Client: What surface does this antibody Fv cover on its target, a RelE/ParE family toxin of a type II toxin-antitoxin system from an Anaerolineae bacterium?
Target: MAGYKVVLSKRASKGLARLSPAARRTAEQVIETYLTTTPLTPIPGKTKRLRGKLAYLMQYDLSYGDRLWYWVDQAEHKVYIEYIGPHP
Starting Fv: VH: QVKLVESGGGVVQPGRSLRLSCEASGFTDGFNLMHWVRQAPGKGLEWVAVINSDGTQIYYADSVKGRFTISRDNSKNTVFMQMDSLRAEDTAVYYCHREDFDDDYYFDYWGQGTLVTVSS VL: DIQMTQSPSTLSASVGDRVTITCRASQSIDDFLAWYQQKAGKAPKLLIYKASTLQSGVPSRFSGSGSETDFTLTISSLQPDDVATYYCQQDKNITDTFGQGTKVEIK

This is the structural model for those sequences.
């Protein structure tokens, strides 16, 4: 069974490191489980597609105040994480 | 102060190449999109190309596809545009245009432009 | 691809006049429409984004309205400083399509 390879941008890696320990643990779990296995399956209340110029991105709500932005390359079986950080 | 500085413009003959650079300084970390937008003398604005923060999303206007290549080197905070097989209709001022998407704030920045003239 | 059509191409008005510029998209862009001002020899300056949100530092005589395919930029009382070319731009997607521009002049 093919899984997805998750690739963090340099910015996303820095954002991950800046999270609180609890929030970072949650983000790492999302990366290791959801994003690696079924990143195309929406999770109501957790995932949504961004709008406008950012519509190529999905958002995963890590916790109140933190989120993860990503897109899925189905052809290459990769998930690119572009941003990890606080909610506006 | 944040700043975008384009360079690499000049006068060249048709069929030749030029490489434009756009150096960004003073910007904070965050998700950004970098564009090239050009304007022929006396004409309107024409979007040319875009590259996202990690270089994984790249798109071109049909008028330049196959001839121009946008790239970036984040260690130098610089975006490039390699322009091959230049034509007279590529004569324009080329602007570097940056959009920052940080903490849901939207910021829009333009360089002063660099002139490319393609003539016999 | 999304095409943006502006009208008029050129507009002459007196100081104090209400000026209206329209922009039509070839397909719905929701409210993802920006307006730029460009003065001769200078880079464009963002005036309005999301159809109606004024950018910080832009005079309140500028306003934007519309959604879907039909959009309007209004200058409630034209000032000499407003002599410029105005562009609409769709930002529904990552490929920024501009209208052809509207040149505003003082009579």
């Amino acid at each position: 069974m093919a899984g997805y390879k998750v690739v963090l941008s340099k910015r996303a890696s820095k954002g991950l490191a800046r999270l609180s320990p609890a929030a970072r643990r949650t983000a790492e779990q999302v990366i290791e489980t959801y994003l690696t296995t079924t990143p195309l399956t929406p999770i109501p209340g957790k995932t949504k597609r961004l709008r406008g110029k950012l519509a190529y991105l999905m958002q995963y709500d890590l916790s109140y105040g933190d989120r993860l932005w990503y897109w899925v390359d189905q052809a290459e079986h990769k998930v690119y994480i572009e941003y990890i950080g606080p909610h506006p | 102060q944040v700043k975008l500085v384009e360079s690499g413009g000049g006068v060249v003959q048709p069929g030749r190449s030029l490489r434009l650079s756009c150096e960004a300084s003073g910007f904070t970390d965050g998700f950004n999109l970098m564009h090239w937008v050009r304007q022929a003398p006396g004409k309107g604005l024409e979007w040319v190309a875009v590259i996202n923060s990690d270089g994984t999303q790249i798109y071109y206007a049909d008028s330049v596809k196959g001839r121009f290549t946008i790239s970036r080197d984040n260690s130098k905070n610089t975006v490039f545009m390699q322009m091959d097989s230049l034509r007279a209709e590529d004569t324009a001022v080329y602007y570097c245009h940056r959009e920052d998407f940080d903490d849901d704030y939207y910021f829009d920045y333009w360089g002063q432009g660099t002139l490319v003239t393609v003539s016999s | 691809d999304i095409q943006m059509t502006q009208s008029p191409s050129t507009l002459s008005a007196s100081v104090g006049d209400r000026v209206t510029i329209t922009c039509r998209a070839s397909q719905s862009i929701d409210d993802f429409l920006a307006w730029y001002q460009q003065k001769a020899g200078k880079a464009p300056k963002l005036l309005i984004y999301k159809a109606s949100t004024l950018q910080s530092g832009v005079p309140s005589r500028f306003s934007g309205s519309g959604s879907e395919t039909d959009f309007t930029l209004t200058i409630s009382s034209l000032q000499p400083d407003d002599v410029a070319t105005y562009y609409c731009q769709q930002d529904k997607n990552i490929t920024d399509t501009f209208g052809q521009g509207t040149k505003v002049e003082i009579k």

Consultant: It covers the loop from R51 to L57, the neighboring strand residues W69, W71, Y80 and E82, and a helix bearing R11. Numbering is sequential along each chain; binder residues carry VH or VL, and the rest are the target's. All structures and binding effects here are computed, not measured.

Client: Is VL F32→M predicted to bind worse than the starting sequence?

Consultant: No, they're comparable. Methionine lies against R51 and G52 as this CDR-L1 phenylalanine does, so the ring seems dispensable. The parent sequence stays.

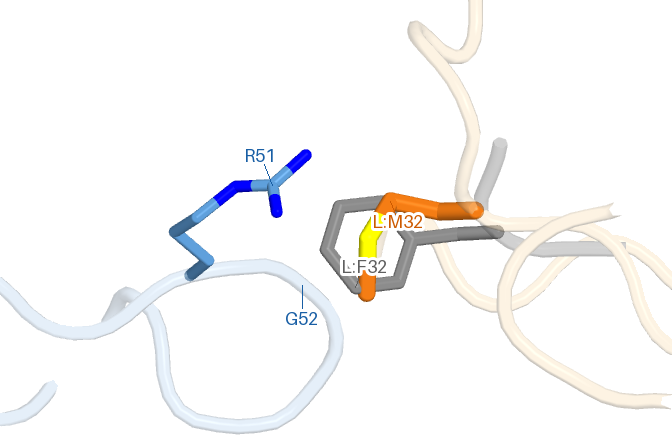
VL F32→M beside R51 and G52, with the old side chain gray, the new one orange and target residues blue. Dashes in these pictures mark polar contacts in a single prediction; the discussion ignores those that don't recur across predictions.

Client: How does VH Q57→K fare?

Consultant: About equally in the predictions, so it isn't kept. In CDR-H2, glutamine rests on Y56, while the longer lysine also reaches W71. Elsewhere, VL D30 loses its salt bridge to R51, possibly offsetting that gain.

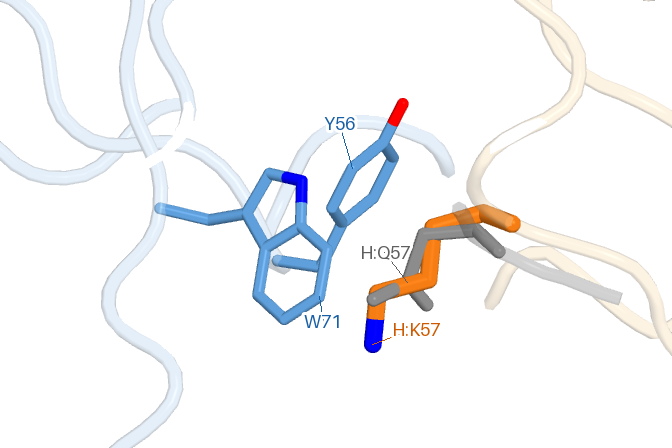
VH Q57→K with Y56 and W71.

Client: Describe the change in predicted affinity from VH D102→Y + VL D91→Y.

Consultant: It falls, and the candidate is dropped. The CDR-H3 tyrosine meets P88, where aspartate had no stable contact. The CDR-L3 tyrosine keeps the packing and backbone hydrogen bond with K53. Those contacts don't explain the decline, though removing two acids facing a basic target surface might.

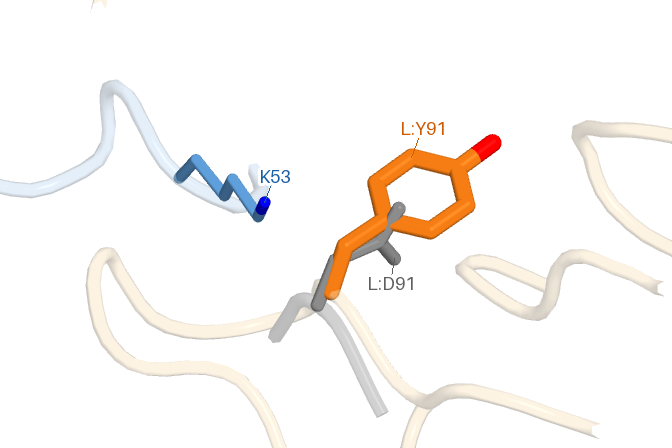
VL D91→Y beside K53.

Client: True or false: VH S53→D binds less tightly than the parent sequence.

Consultant: False; it is predicted to bind much more tightly, and becomes the parent sequence. The CDR-H2 serine hydrogen-bonds to R11, whereas aspartate packs against that arginine and forms a salt bridge. Pairing the charges probably drives the gain, and VH T56 adds a hydrogen bond to W71.

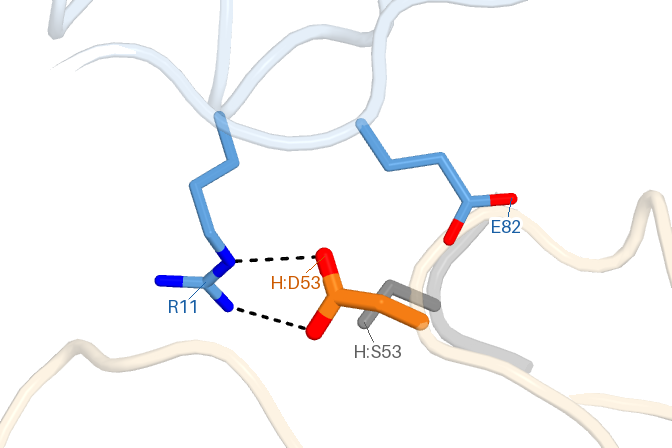
VH S53→D with R11 and E82.

Client: After VL Q89→M, how well does the Fv bind?

Consultant: Far less well, by prediction, so we discard it. This CDR-L3 glutamine only grazes K53, and methionine makes no lasting contact. Across the interface, VH D29 loses its bonds to R11 and K14. The glutamine may support the loops' arrangement, but its own target contact explains little.

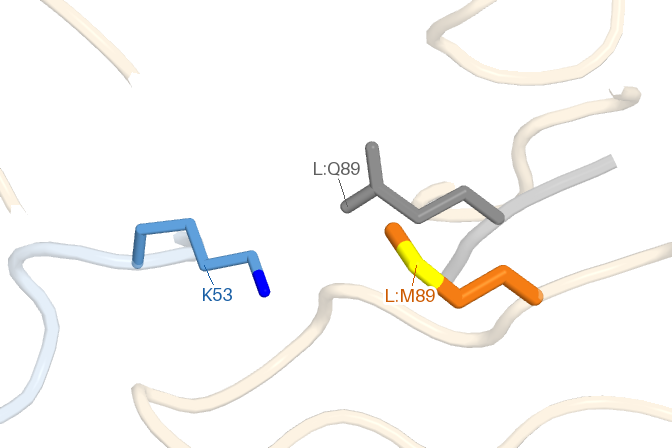
VL Q89→M near K53.

Client: Is VH D53→H + VL D91→E worse than the parent sequence?

Consultant: Yes, predicted binding is much worse, and neither mutation stays. Histidine trades the R11 salt bridge for a hydrogen bond to E82, while VH D29 and VH G30 also lose bonds to R11. Glutamate keeps the charge and packing at K53 but loses the backbone hydrogen bond. Both anchors suffer, so the blame can't be divided.

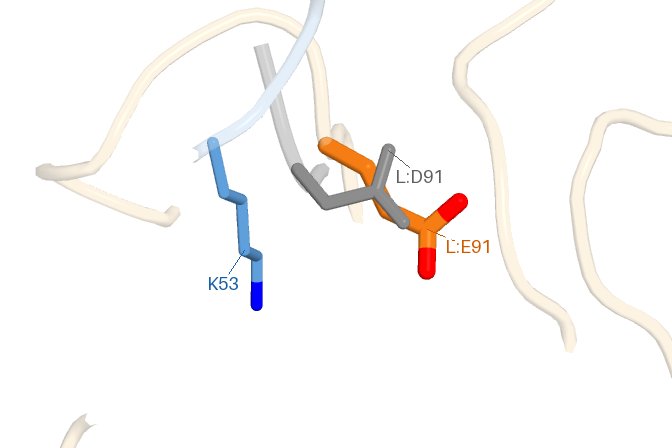
VL D91→E beside K53.

Client: How does VH Q57→K fare on the parent sequence carrying VH D53?

Consultant: Better in the predictions, and it is carried forward. Here both glutamine and lysine lie against Y56 and W71. A cation can interact favorably with aromatic rings, but the contacts don't show why the same mutation was neutral earlier.

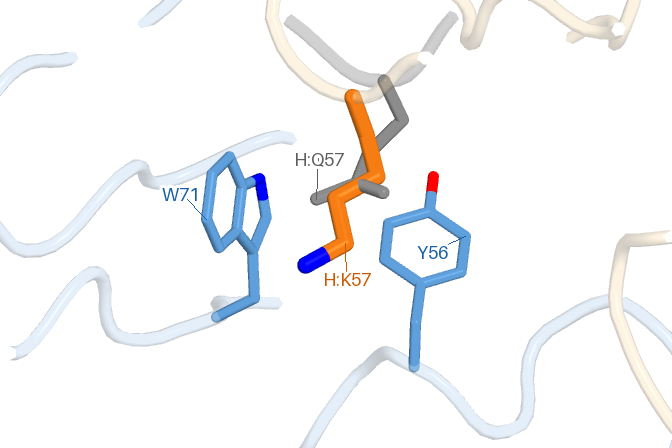
VH Q57→K against Y56 and W71.

Client: What happens to predicted affinity with VH G30→E + VL D91→Y?

Consultant: It falls sharply, so the parent sequence stands. The CDR-H1 glycine hydrogen-bonds to R11 through its backbone, whereas glutamate only brushes it. Tyrosine gives up the salt bridge, backbone bond and close packing that VL D91 now has with K53. The Fv shifts, and VH N52 loses its bonds to Y56 and E82. Either larger side chain could be responsible.

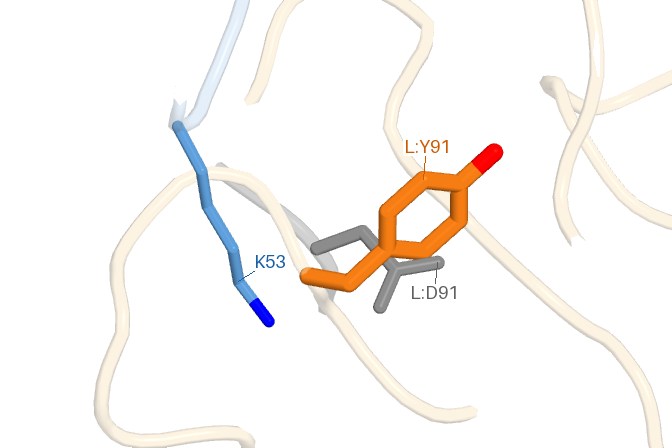
VL D91→Y near K53, with the old binder superimposed on the new pose.

Client: True or false: VH G30→D + VL N93→Q binds less tightly.

Consultant: True, as modelled, and it is set aside. Aspartate preserves the backbone bond to R11 but gains no salt bridge. In CDR-L3, glutamine skims G52 and K53 just as asparagine does. These nearly unchanged contacts leave the decline unexplained.

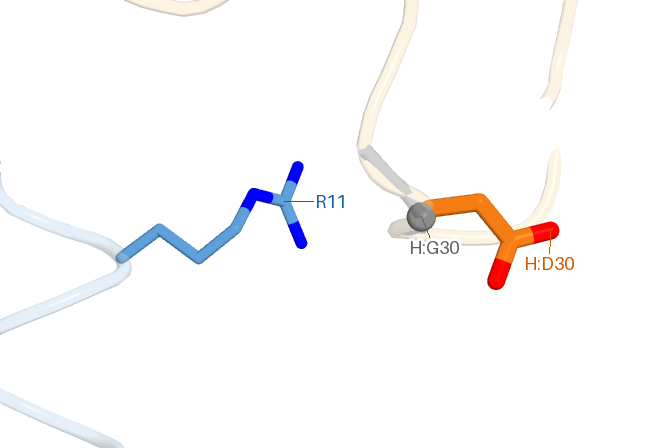
VH G30→D beside R11.

Client: How well should it bind after VL D91→I + VL D96→E?

Consultant: Far less well is the prediction, so both aspartates stay. Each forms a salt bridge from CDR-L3 to K53. Isoleucine retains only a backbone hydrogen bond, and glutamate has no steady contact despite its charge. That suggests K53 needs precisely placed acids, although the pair isolates neither mutation.

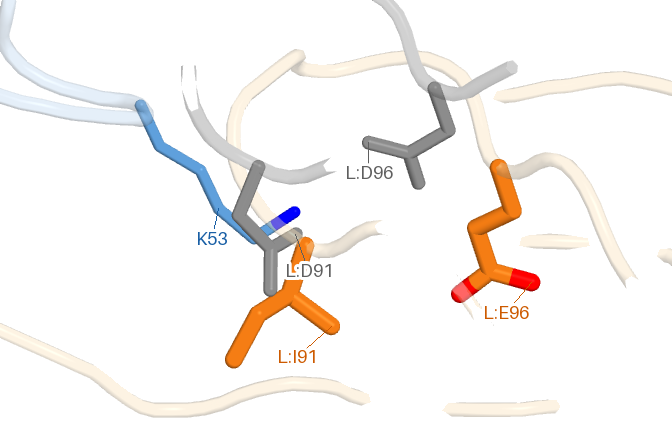
VL D91→I + VL D96→E around K53.

Client: Is VH N52→S a worse binder?

Consultant: Yes, far worse in the model, and it isn't adopted. The CDR-H2 asparagine hydrogen-bonds to both Y56 and E82, linking the target's loop and sheet. Serine hardly reaches either, probably because it is too short and lacks the amide's separate donor and acceptor.

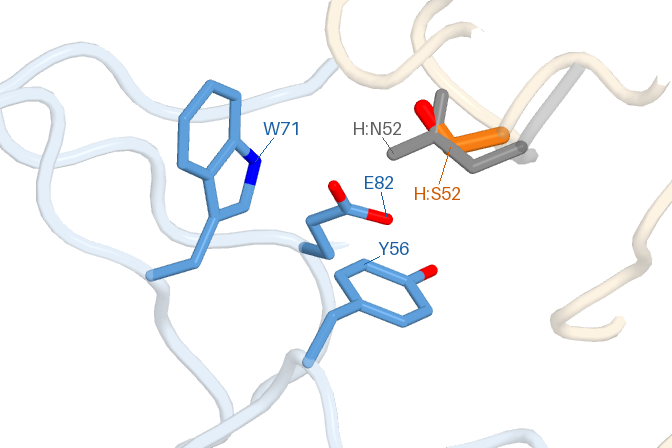
VH N52→S with Y56, W71 and E82.

Client: Briefly, how does VH D54→G compare?

Consultant: It is predicted to fare about equally, leaving the parent sequence unchanged. This CDR-H2 aspartate packs against S9 but sits near the like-charged E82. Glycine loses the packing, removes the repulsion and hydrogen-bonds to E82 through its backbone. These effects may cancel.

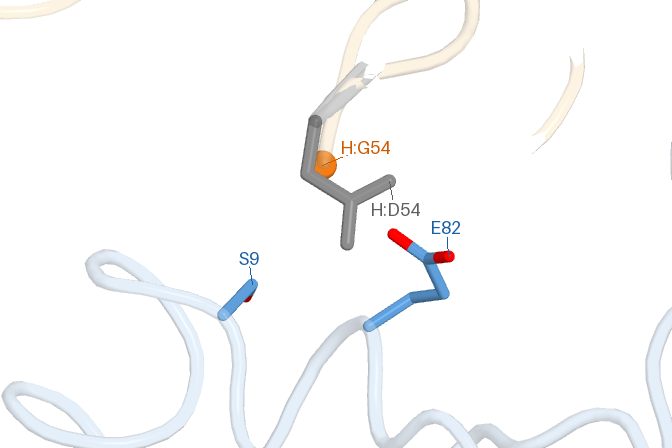
VH D54→G with S9 and E82.

Client: Describe the effect of VH D54→R + VH Y106→M on predicted affinity.

Consultant: It drops steeply, and the candidate is rejected. Arginine replaces the acid beside S9 and E82, and methionine replaces a CDR-H3 tyrosine that just grazes K53. The complex can't be modelled reliably, so the new contacts are unknown. Arginine's bulk or the loss of tyrosine's support for the loop could matter, but both are guesses.

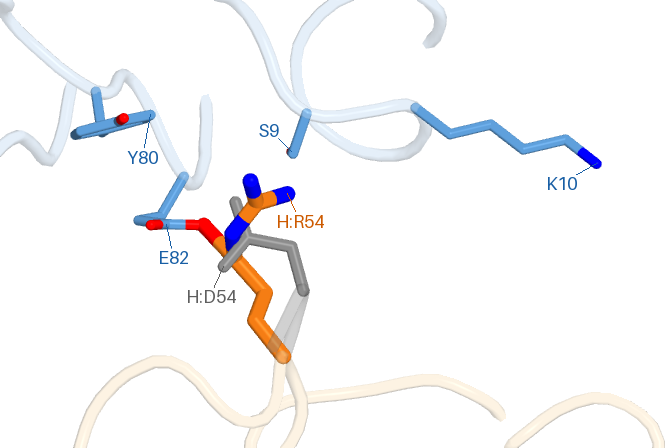
VH D54→R near S9, K10, Y80 and E82.

Client: True or false: VH D53→Q + VL F32→L weakens binding.

Consultant: True, predicted binding is much weaker, and we keep neither. Neutral glutamine loses the R11 salt bridge and finds no stable replacement. Leucine makes only glancing contact with R51 and G52, which phenylalanine and methionine both cover. The lost charge pair fits the earlier serine and histidine results, but leucine may contribute too.

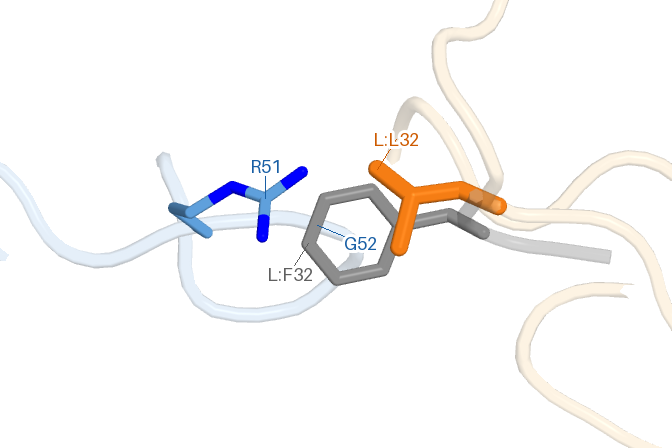
VL F32→L beside R51 and G52.

Client: And how well does it bind after VH G30→A + VH K57→V?

Consultant: Better than before, the model predicts, and both are kept. Alanine preserves the backbone bond to R11 while adding only a methyl group. Valine lies against Y56 and W71 as lysine does, so that contact needs no positive charge. Alanine might steady its loop, or valine might suit the aromatic patch; the credit can't be assigned.

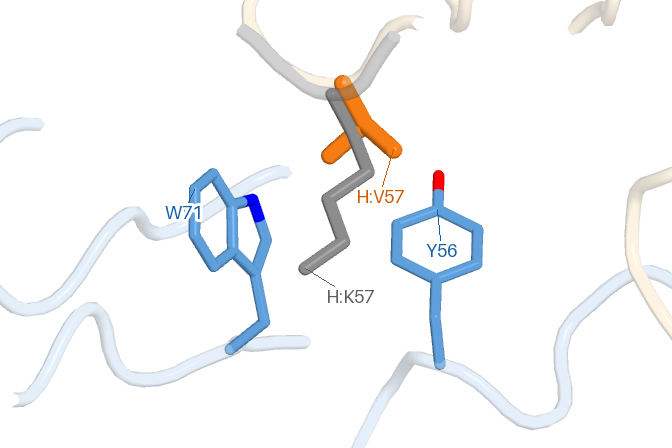
VH K57→V against Y56 and W71.

Client: Which design is best overall?

Consultant: That candidate, which differs from the start by VH G30→A + VH S53→D + VH Q57→V. Its modelled interface is confident, and its predicted binding is far better than the start's.
Final Fv: VH: QVKLVESGGGVVQPGRSLRLSCEASGFTDAFNLMHWVRQAPGKGLEWVAVINDDGTVIYYADSVKGRFTISRDNSKNTVFMQMDSLRAEDTAVYYCHREDFDDDYYFDYWGQGTLVTVSS VL: DIQMTQSPSTLSASVGDRVTITCRASQSIDDFLAWYQQKAGKAPKLLIYKASTLQSGVPSRFSGSGSETDFTLTISSLQPDDVATYYCQQDKNITDTFGQGTKVEIK

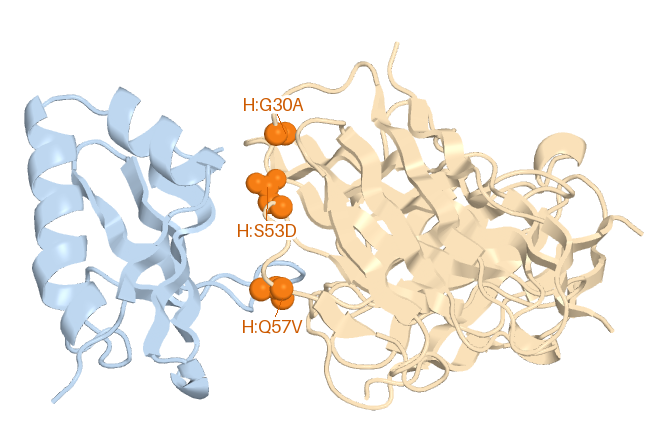
The final complex, with the target pale blue, the binder pale orange and side chains that differ from the start as orange spheres.

Client: What does this target want from a binder?

Consultant: The predictions favor acids placed against its basic residues: aspartate at VH 53 for R11, helped by VH D29, and VL D91, VL D96 and VH E99 around K53. They also favor asparagine at VH 52 to bridge Y56 and E82, and retaining glutamine at VL 89.

For packing, the best design uses VH F31 against L54 and W69, and valine at VH 57 against Y56 and W71. Phenylalanine or methionine at VL 32 covers R51 and G52, and VH 54 tolerates glycine.

The predictions disfavor removing the acid at VH 53 or shortening VH N52. Acids at VH 30, where glycine or alanine fits, and replacements for VL D91 also look best avoided, though that evidence comes only from paired mutations.